# Nanobody contacts with the DNA polymerase III epsilon subunit

The target was the epsilon subunit of DNA polymerase III, the proofreading exonuclease of bacterial replication, from a member of the Terrabacteria group. The sequence used may be only one domain of the protein.

Target sequence: MTLSAGIAPGRRGGTGVIEQQVDAAWWRAVSWAREVCADPTAVYLDTETTGLGGDAEVVDIALVSADGRVLLDTLVRPQGPIPAAASRIHGIVAEDVRWAPGWDEVHAELCALLHGRAVVVYNADYDRRIVSQCCQRHRLADVAARWHCAMRQYAVFRGEGAGRRGHRWHRLEHAAVSFGAAPGGHRALGDALSCRAVVLGMAAAEA

Starting nanobody (VHH, 113 residues): DVQLQASGGGSVQAGGSLRLSCVASQNINTFKAMGWYRQVPGSQRERVALIAGDRLFYAGSVEGRFTISRDNAKNSIYLQMNNLKPEDSAVYYCRALNGDSYWGQGTQVTVSS

In silico complex, binder last:
């Protein structure tokens, strides 16, 4: 599928140029972003983890408020090891987390910050699952939050088809750069800030 | 809107004690967590102690020496700091959490050898 629906005003075709289409789906993504930006209690979250599987644990977590203040930025000491493959991605090794708080302590602070709030994550299903796994591992209640996925919304905003799978997903660094923001780093705070920049960029978009 | 007033800092010799106080402008029962943090120049704020419901948490560096407590009738939390060491020298901040994060002004603690 090429991009479906209407063509954005001012589009000029050229070989290899990505075309932005302003259609109903694009307006849904923009409207979502504007609603998030209008909610002063919304927060942006990112994590770094020991892996992708069912035993993965959080090793870094950050929260950024709607107006860009850092609410939480902490390393987390996992119960299990940090595999070299994970460390190559985020740069966090066992020595870095040796004196970090455990999940039970971070959970108490996180629940105090997230209760009843919209939480925006770039690829929310992943982070939500790993947070839930940490809660289950420590026999703690799951965190109470309304999870939103900026990655899915940005995919809709870009409108690039992926066949029967809907819209093409885009990496956070590419999404952030598309709005002129710095790409994130390898740590949760940088990525939470990049996620916020993506949502702000979508909210500011005009046809 | 929420105001926190921290006090009780000062100078003391190593081995001494200090008690920090933080008074809130509203009923502290409305906060999900309250705590004490500290910061030395050039470093990020470090959590020292946290009360969340009936659970208490301490940084490893202060466990056994510091005690956080709460007095709901006075809308206050306290940090009793015993056996102080020069490395405890910092600006100490109280914090309250209830969806948002509120900070008190800092109070300086200086421990001389």
């Amino acid at each position: 599928m090429t991009l479906s629906a209407g063509i954005a005003p001012g589009r000029r075709g050229g070989t290899g140029v990505i075309e932005q289409q302003v259609d109903a789906a694009w307006w849904r993504a923009v409207s979502w972003a504007r609603e998030v930006c209008a909610d002063p209690t919304a927060v942006y979250l990112d994590t770094e983890t020991t892996g992708l599987g069912g035993d993965a644990e959080v090793v870094d977590i950050a929260l950024v408020s709607a107006d860009g203040r850092v609410l939480l930025d902490t390393l987390v000491r996992p119960q299990g090891p940090i595999p070299a493959a994970a460390s190559r991605i985020h740069g966090i090794v066992a020595e870095d987390v040796r004196w970090a708080p455990g999940w039970d302590e971070v959970h108490a602070e996180l629940c105090a910050l997230l209760h009843g709030r919209a939480v925006v994550v770039y690829n929310a299903d992943y982070d939500r699952r790993i947070v839930s796994q940490c809660c289950q591992r420590h026999r703690l209640a799951d965190v109470a939050a309304r999870w939103h996925c900026a990655m899915r919304q940005y995919a809709v905003f870009r409108g690039e088809g992926a066949g029967r799978r809907g819209h093409r997903w885009h990496r956070l660094e590419h999404a952030a750069v598309s709005f002129g923001a710095a790409p994130g780093g390898h740590r949760a705070l940088g990525d939470a800030l990049s996620c916020r920049a993506v949502v702000l960029g979508m909210a500011a978009a005009e046809a | 809107d929420v105001q926190l007033q921290a006090s009780g800092g000062g100078s003391v010799q190593a081995g001494g004690s200090l008690r920090l106080s933080c008074v809130a402008s509203q009923n502290i029962n409305t906060f999900k967590a309250m705590g004490w943090y500290r910061q030395v120049p050039g470093s990020q704020r470090e959590r020292v102690a946290l009360i969340a419901g009936d659970r208490l948490f301490y940084a490893g560096s202060v466990e056994g020496r510091f005690t956080i407590s709460r007095d709901n009738a006075k809308n206050s939390i306290y940090l009793q700091m015993n056996n102080l060491k020069p490395e405890d020298s910092a600006v100490y901040y109280c914090r309250a959490l209830n969806g948002d994060s509120y900070w008190g002004q800092g109070t300086q603690v200086t421990v001389s050898s």

The site centred on the target's helical stretch from D104 to L113, where acidic side chains alternated with alanines and leucine. Around it lay the strand residue L71 and loop residues including R69, H115 and R117. Numbering is sequential along each chain and follows no antibody scheme.

All structures and binding effects here were computed, not measured, and may be mistaken. Each candidate carried one change to the nanobody and was compared with the incumbent, the best design up to that point.

## CDR2 and CDR3 along the helix

The first candidate was R55F, in CDR2, where the arginine had only grazed the target's D104, H107 and L140. Set against the incumbent, it was predicted to be a much weaker binder. The complex could no longer be placed reliably. The arginine's contacts had been sparse, but its positive charge may have suited the acidic surroundings of D104 in a way that a neutral ring could not.

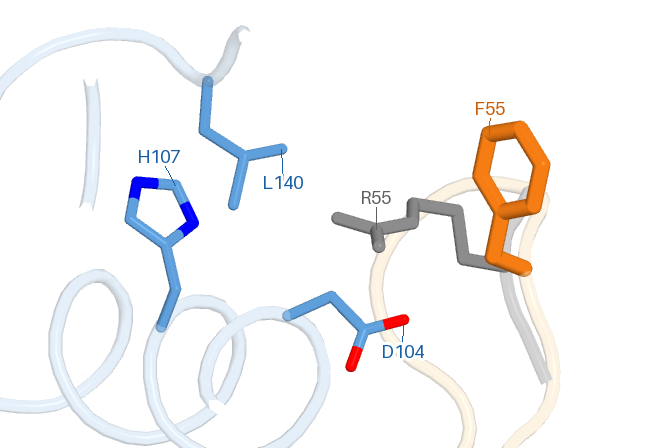
R55F laid onto the earlier design's pose near D104, H107 and L140, with the old side chain gray, the new one orange and the target's residues blue. Dashes in these pictures mark polar contacts in a single prediction; some don't hold up in repeat predictions, and the text doesn't count them.

L97V shortened a CDR3 leucine that rested against the target's A112 and L113. In this variant, predicted recognition of the target was intact. Valine lay against the same residues, suggesting that either aliphatic side chain could cover this nonpolar patch. With no advantage to the change, leucine stayed.

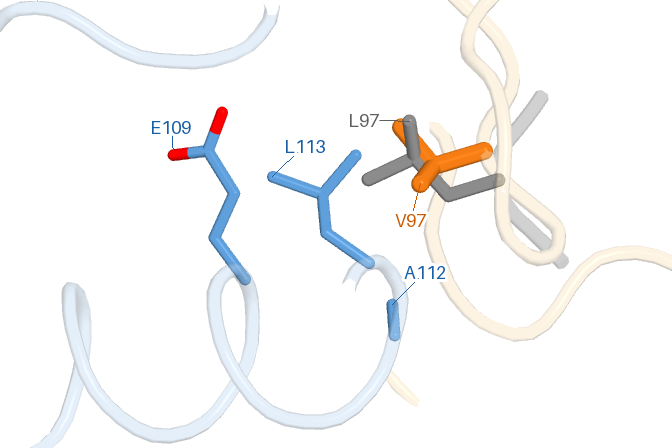
L97V beside the target's E109, A112 and L113.

R55Y returned to the arginine that skirted the target's D104, H107 and L140. The computed binding call was a large loss. No dependable pose emerged. Tyrosine's hydroxyl apparently could not stand in for the charge or flexibility of arginine.

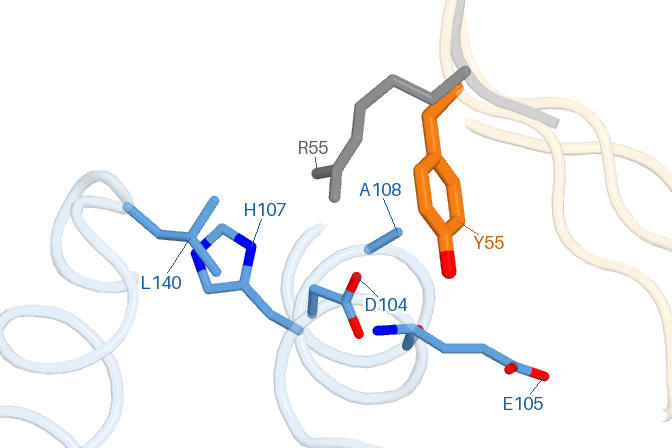
R55Y laid onto the earlier design's pose, with the target's D104, E105, H107, A108 and L140.

R95K altered a CDR3 arginine that formed a salt bridge with the target's E109 and a hydrogen bond to the backbone of L71. The predicted effect on affinity was beneficial, and this candidate became the incumbent. Lysine kept the salt bridge, while the nanobody's S101 took over hydrogen bonding to the L71 backbone. The framework residue R47 gave up its own salt bridge to E109 and came to rest against the target's P101. The slimmer lysine may have let its neighbours settle more comfortably while still answering the charge of E109.

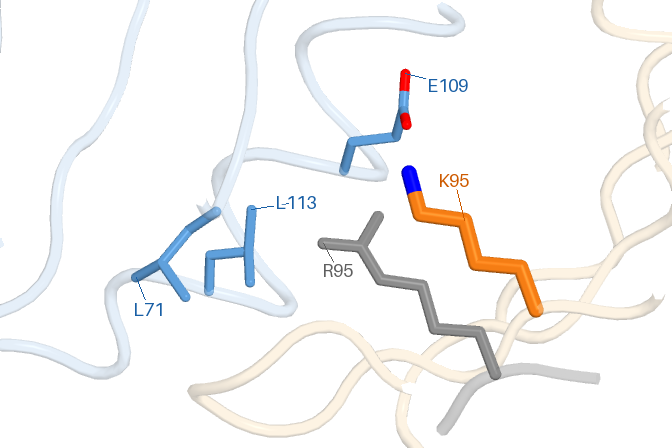
R95K with the target's L71, E109 and L113.

## Around the helix and its flanking loops

D100M replaced the CDR3 aspartate that was paired with the target's R69. Against the new incumbent, the variant was modelled as a far weaker binder. Its position on the target was uncertain. Methionine is uncharged and cannot form the salt bridge, which probably helped to secure CDR3 at this edge of the site.

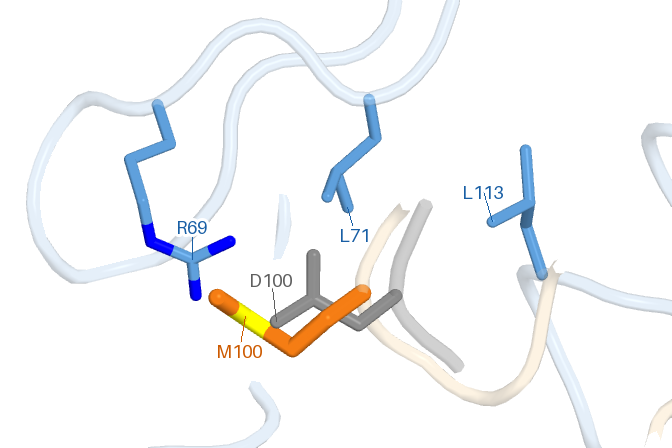
D100M laid onto the earlier design's pose, near the target's R69, L71 and L113.

F57Y added a hydroxyl to the CDR2 phenylalanine that lay across the target's D104, E105 and A108. Predicted recognition of the target was much poorer. Small as the change was, it left no trustworthy pose. The ring may have fitted too closely to accept an extra polar atom, although the contacts did not establish this.

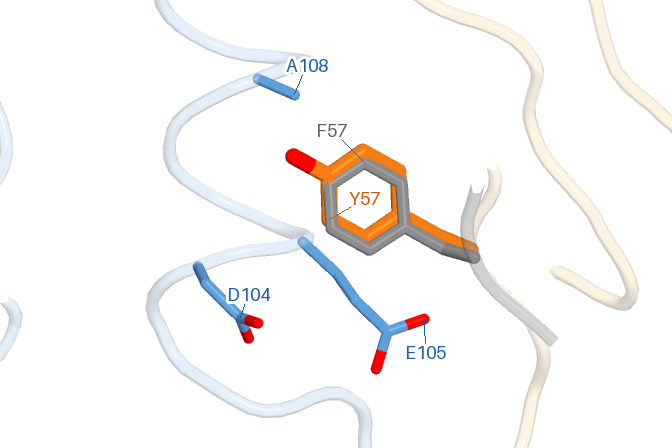
F57Y against the target's D104, E105 and A108.

K32I changed the CDR1 lysine that leaned on the target's A112 and H115. The predicted binding call was a heavy loss. The variant could not be docked with any certainty. Isoleucine branches close to the backbone, and that stiff bulk may have been hard to accommodate beside the helix.

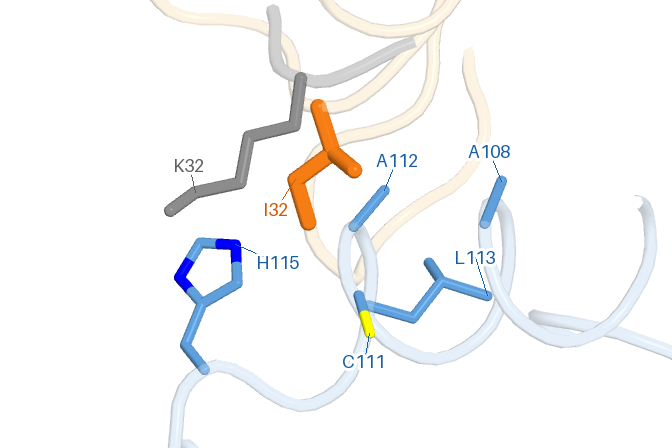
K32I laid onto the earlier design's pose, with the target's A108, C111, A112, L113 and H115.

N98Y exchanged a CDR3 asparagine that was hydrogen bonded to the target's H115. The expected effect on affinity was strongly detrimental. The modelled arrangement was unreliable. A large ring probably could not reproduce the short polar contact made by the amide.

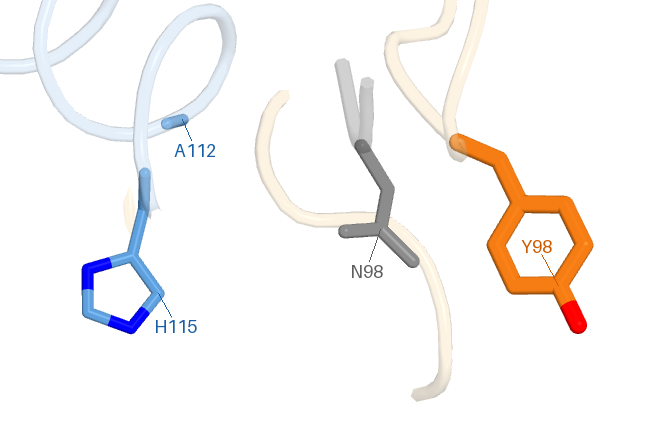
N98Y near the target's A112 and H115.

R55W put tryptophan in place of the arginine that brushed the target's D104, H107 and L140. It was predicted to bind far more weakly than the incumbent. Again there was no credible pose. All three aromatic replacements had now fared alike, implying that the position needed arginine's charge or flexibility, or lacked room for a ring. These candidates could not distinguish among those explanations.

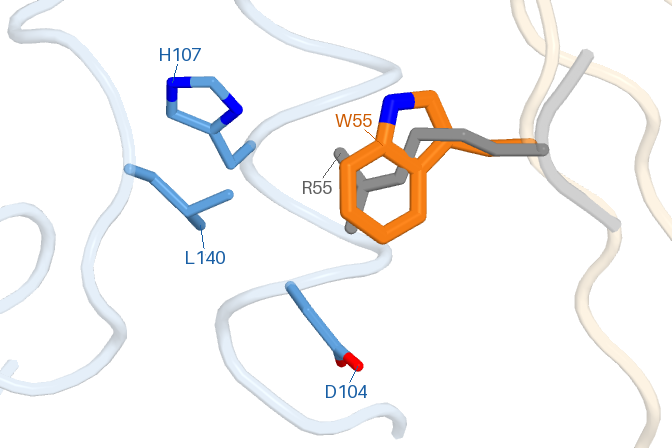
R55W laid onto the earlier design's pose beside the target's D104, H107 and L140.

N98R put a long, charged side chain in place of the asparagine bonded to the target's H115. Computed recognition of the target was far poorer. The nanobody adopted a different pose, in which the arginine made only glancing contact with the target's W26, F157 and R158. Taken with N98Y, this suggested that the original pose depended on a compact polar residue here.

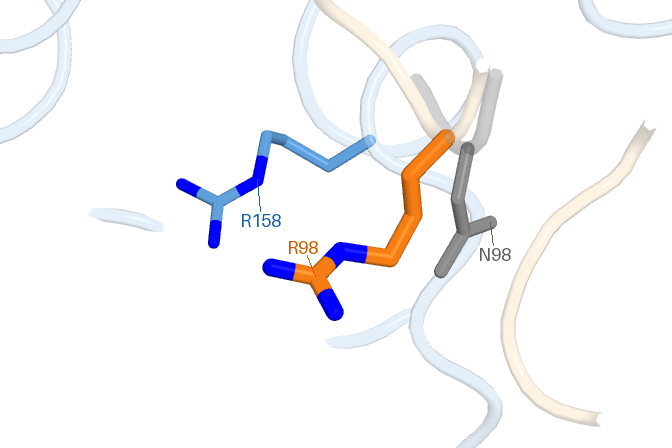
N98R near the target's R158, with the old binder laid onto the new pose.

## CDR1 and CDR2 opposite A108 and A112

K32G removed the lysine side chain that lay against the target's A112 and H115. The predicted binding call was a large gain, and the candidate became the incumbent, carrying R95K+K32G. Glycine made only faint contact with A112, so added contact did not account for the result. Removing the side chain may have relieved crowding or freed the CDR1 backbone, either of which would also fit the poor showing of isoleucine.

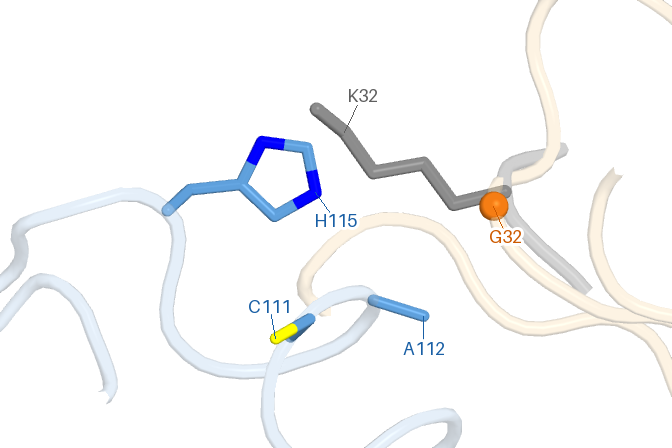
K32G with the target's C111, A112 and H115.

A52S added a hydroxyl to a CDR2 alanine that just reached the target's A108. No effect on affinity was expected. Serine was equally marginal to the interface and found no hydrogen-bond partner on the target, which probably explained the indifference. Alanine was retained.

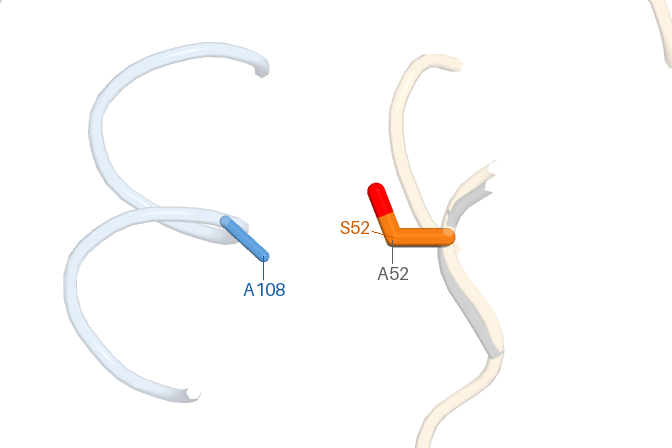
A52S next to the target's A108.

G32F placed a ring at the CDR1 glycine, which had scarcely met the target's A112. Compared with the incumbent, it was predicted to be a much weaker binder. Phenylalanine did press against the target's A108, C111 and A112, and the nanobody's R47 regained its salt bridge with E109. However, the nanobody's L50 lost its packing against E109. The ring may have acted as a wedge, making contacts of its own while disturbing the fit nearby. Glycine had now outperformed lysine, isoleucine and phenylalanine at this position.

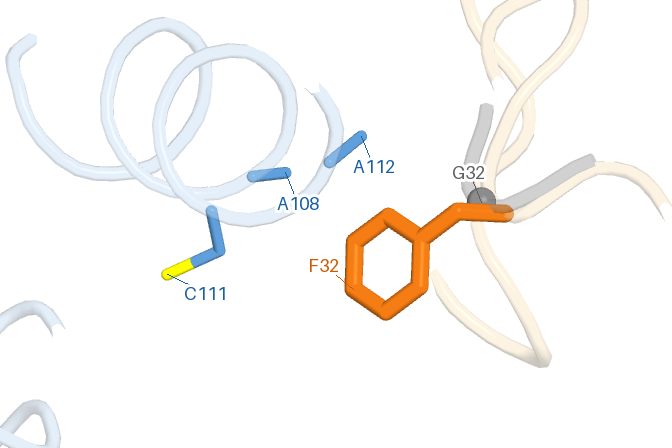
G32F against the target's A108, C111 and A112.

## CDR3 and CDR2 from R117 to L71

G99R gave a side chain to the CDR3 glycine whose backbone was hydrogen bonded to the target's R117 and to the backbone of A112. Predicted recognition of the target was essentially unchanged. Both interactions survived, and the arginine also lay along H115 and bonded to its backbone. It brought a positive charge close to R117, however, and repulsion may have cancelled the benefit. Glycine stayed.

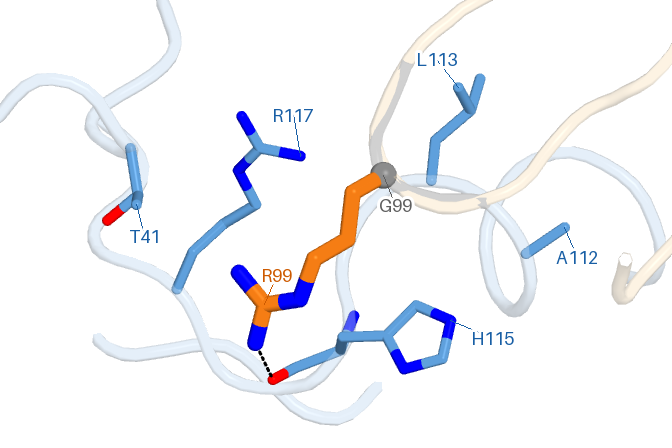
G99R with the target's T41, A112, L113, H115 and R117.

L50I moved the branch point of the CDR2 leucine that rested on the target's E109. The modelled binding call was a large loss. Isoleucine only skimmed E105 and E109, and the nanobody's R47 once more formed a salt bridge with E109. Since the two side chains have the same size and similar hydrophobicity, leucine's shape was probably what mattered.

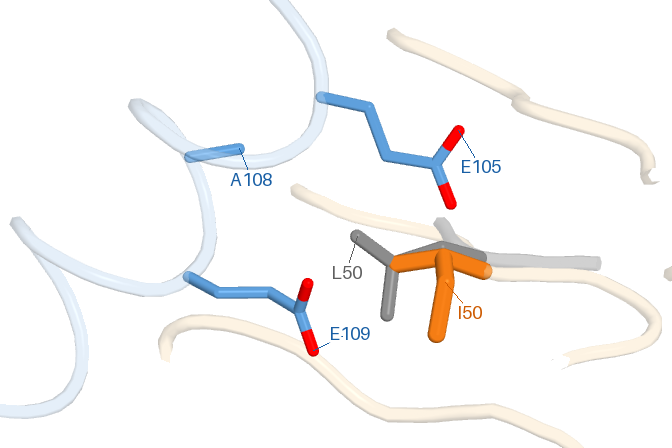
L50I facing the target's E105, A108 and E109.

L50D put a carboxylate in place of the same leucine, against the target's E109. The predicted effect on affinity was severely detrimental. No convincing pose was found. Aspartate presumably lost the close fit, as isoleucine had, and also set a negative charge opposite the target's E105 and E109.

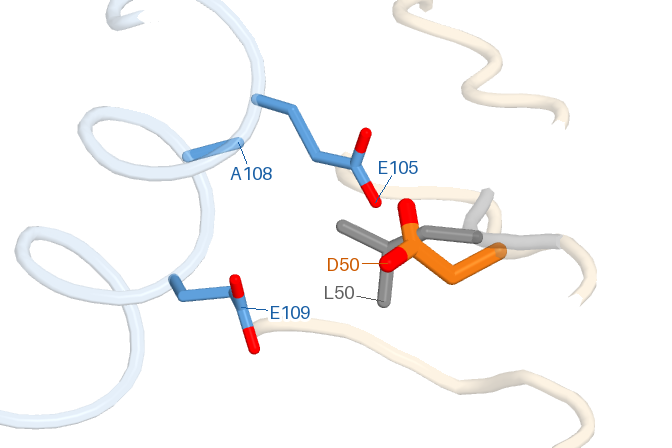
L50D laid onto the earlier design's pose, opposite the target's E105, A108 and E109.

S101N changed the CDR3 serine that was hydrogen bonded to the backbone of the target's L71. Set against the incumbent, it was predicted to be a stronger binder, and it was carried forward. Asparagine bonded to the same backbone. Its longer reach may have given better geometry, but the contacts alone did not explain the improvement.

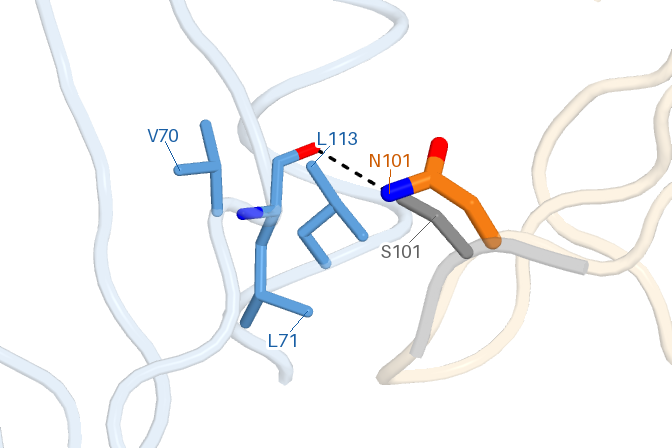
S101N beside the target's V70, L71 and L113.

## The whole interface

The best design overall carried K32G+R95K+S101N. It was predicted to bind far better than the starting nanobody, and its interface was modelled with confidence.

Final sequence: DVQLQASGGGSVQAGGSLRLSCVASQNINTFGAMGWYRQVPGSQRERVALIAGDRLFYAGSVEGRFTISRDNAKNSIYLQMNNLKPEDSAVYYCKALNGDNYWGQGTQVTVSS

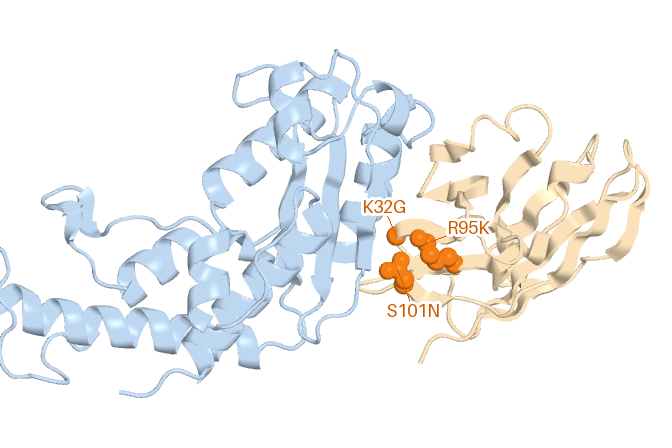
The final complex, with the target pale blue, the binder pale orange and the side chains that differ from the start shown as orange spheres.

Along the acidic part of the helix, the predictions favored positive charges beside closely fitting nonpolar side chains. The nanobody's K95 paired with the target's E109 and its R47 with E105, while L50 lay against E109, F57 across D104, E105 and A108, and R55 against A108. Position 97 accepted leucine or valine over the target's A112 and L113, and position 52 accepted alanine or serine.

At the edges, the predictions favored compact polar groups: aspartate at nanobody position 100 for the target's R69, asparagine at 101 for the L71 backbone, and asparagine at 98, which had bonded to H115 in an earlier incumbent. Position 99 contributed through its backbone, to the target's A112 and R117. Position 32 did best with no side chain.

The changes to avoid, by these predictions, were bulk at nanobody positions 32 and 98, aromatic rings at 55, tyrosine at 57, isoleucine or aspartate at 50, and loss of the acid at 100. Extra contacts were a poor guide by themselves, since neither the ring at 32, the arginine at 99 nor a restored salt bridge from R47 to the target's E109 came with better predicted binding.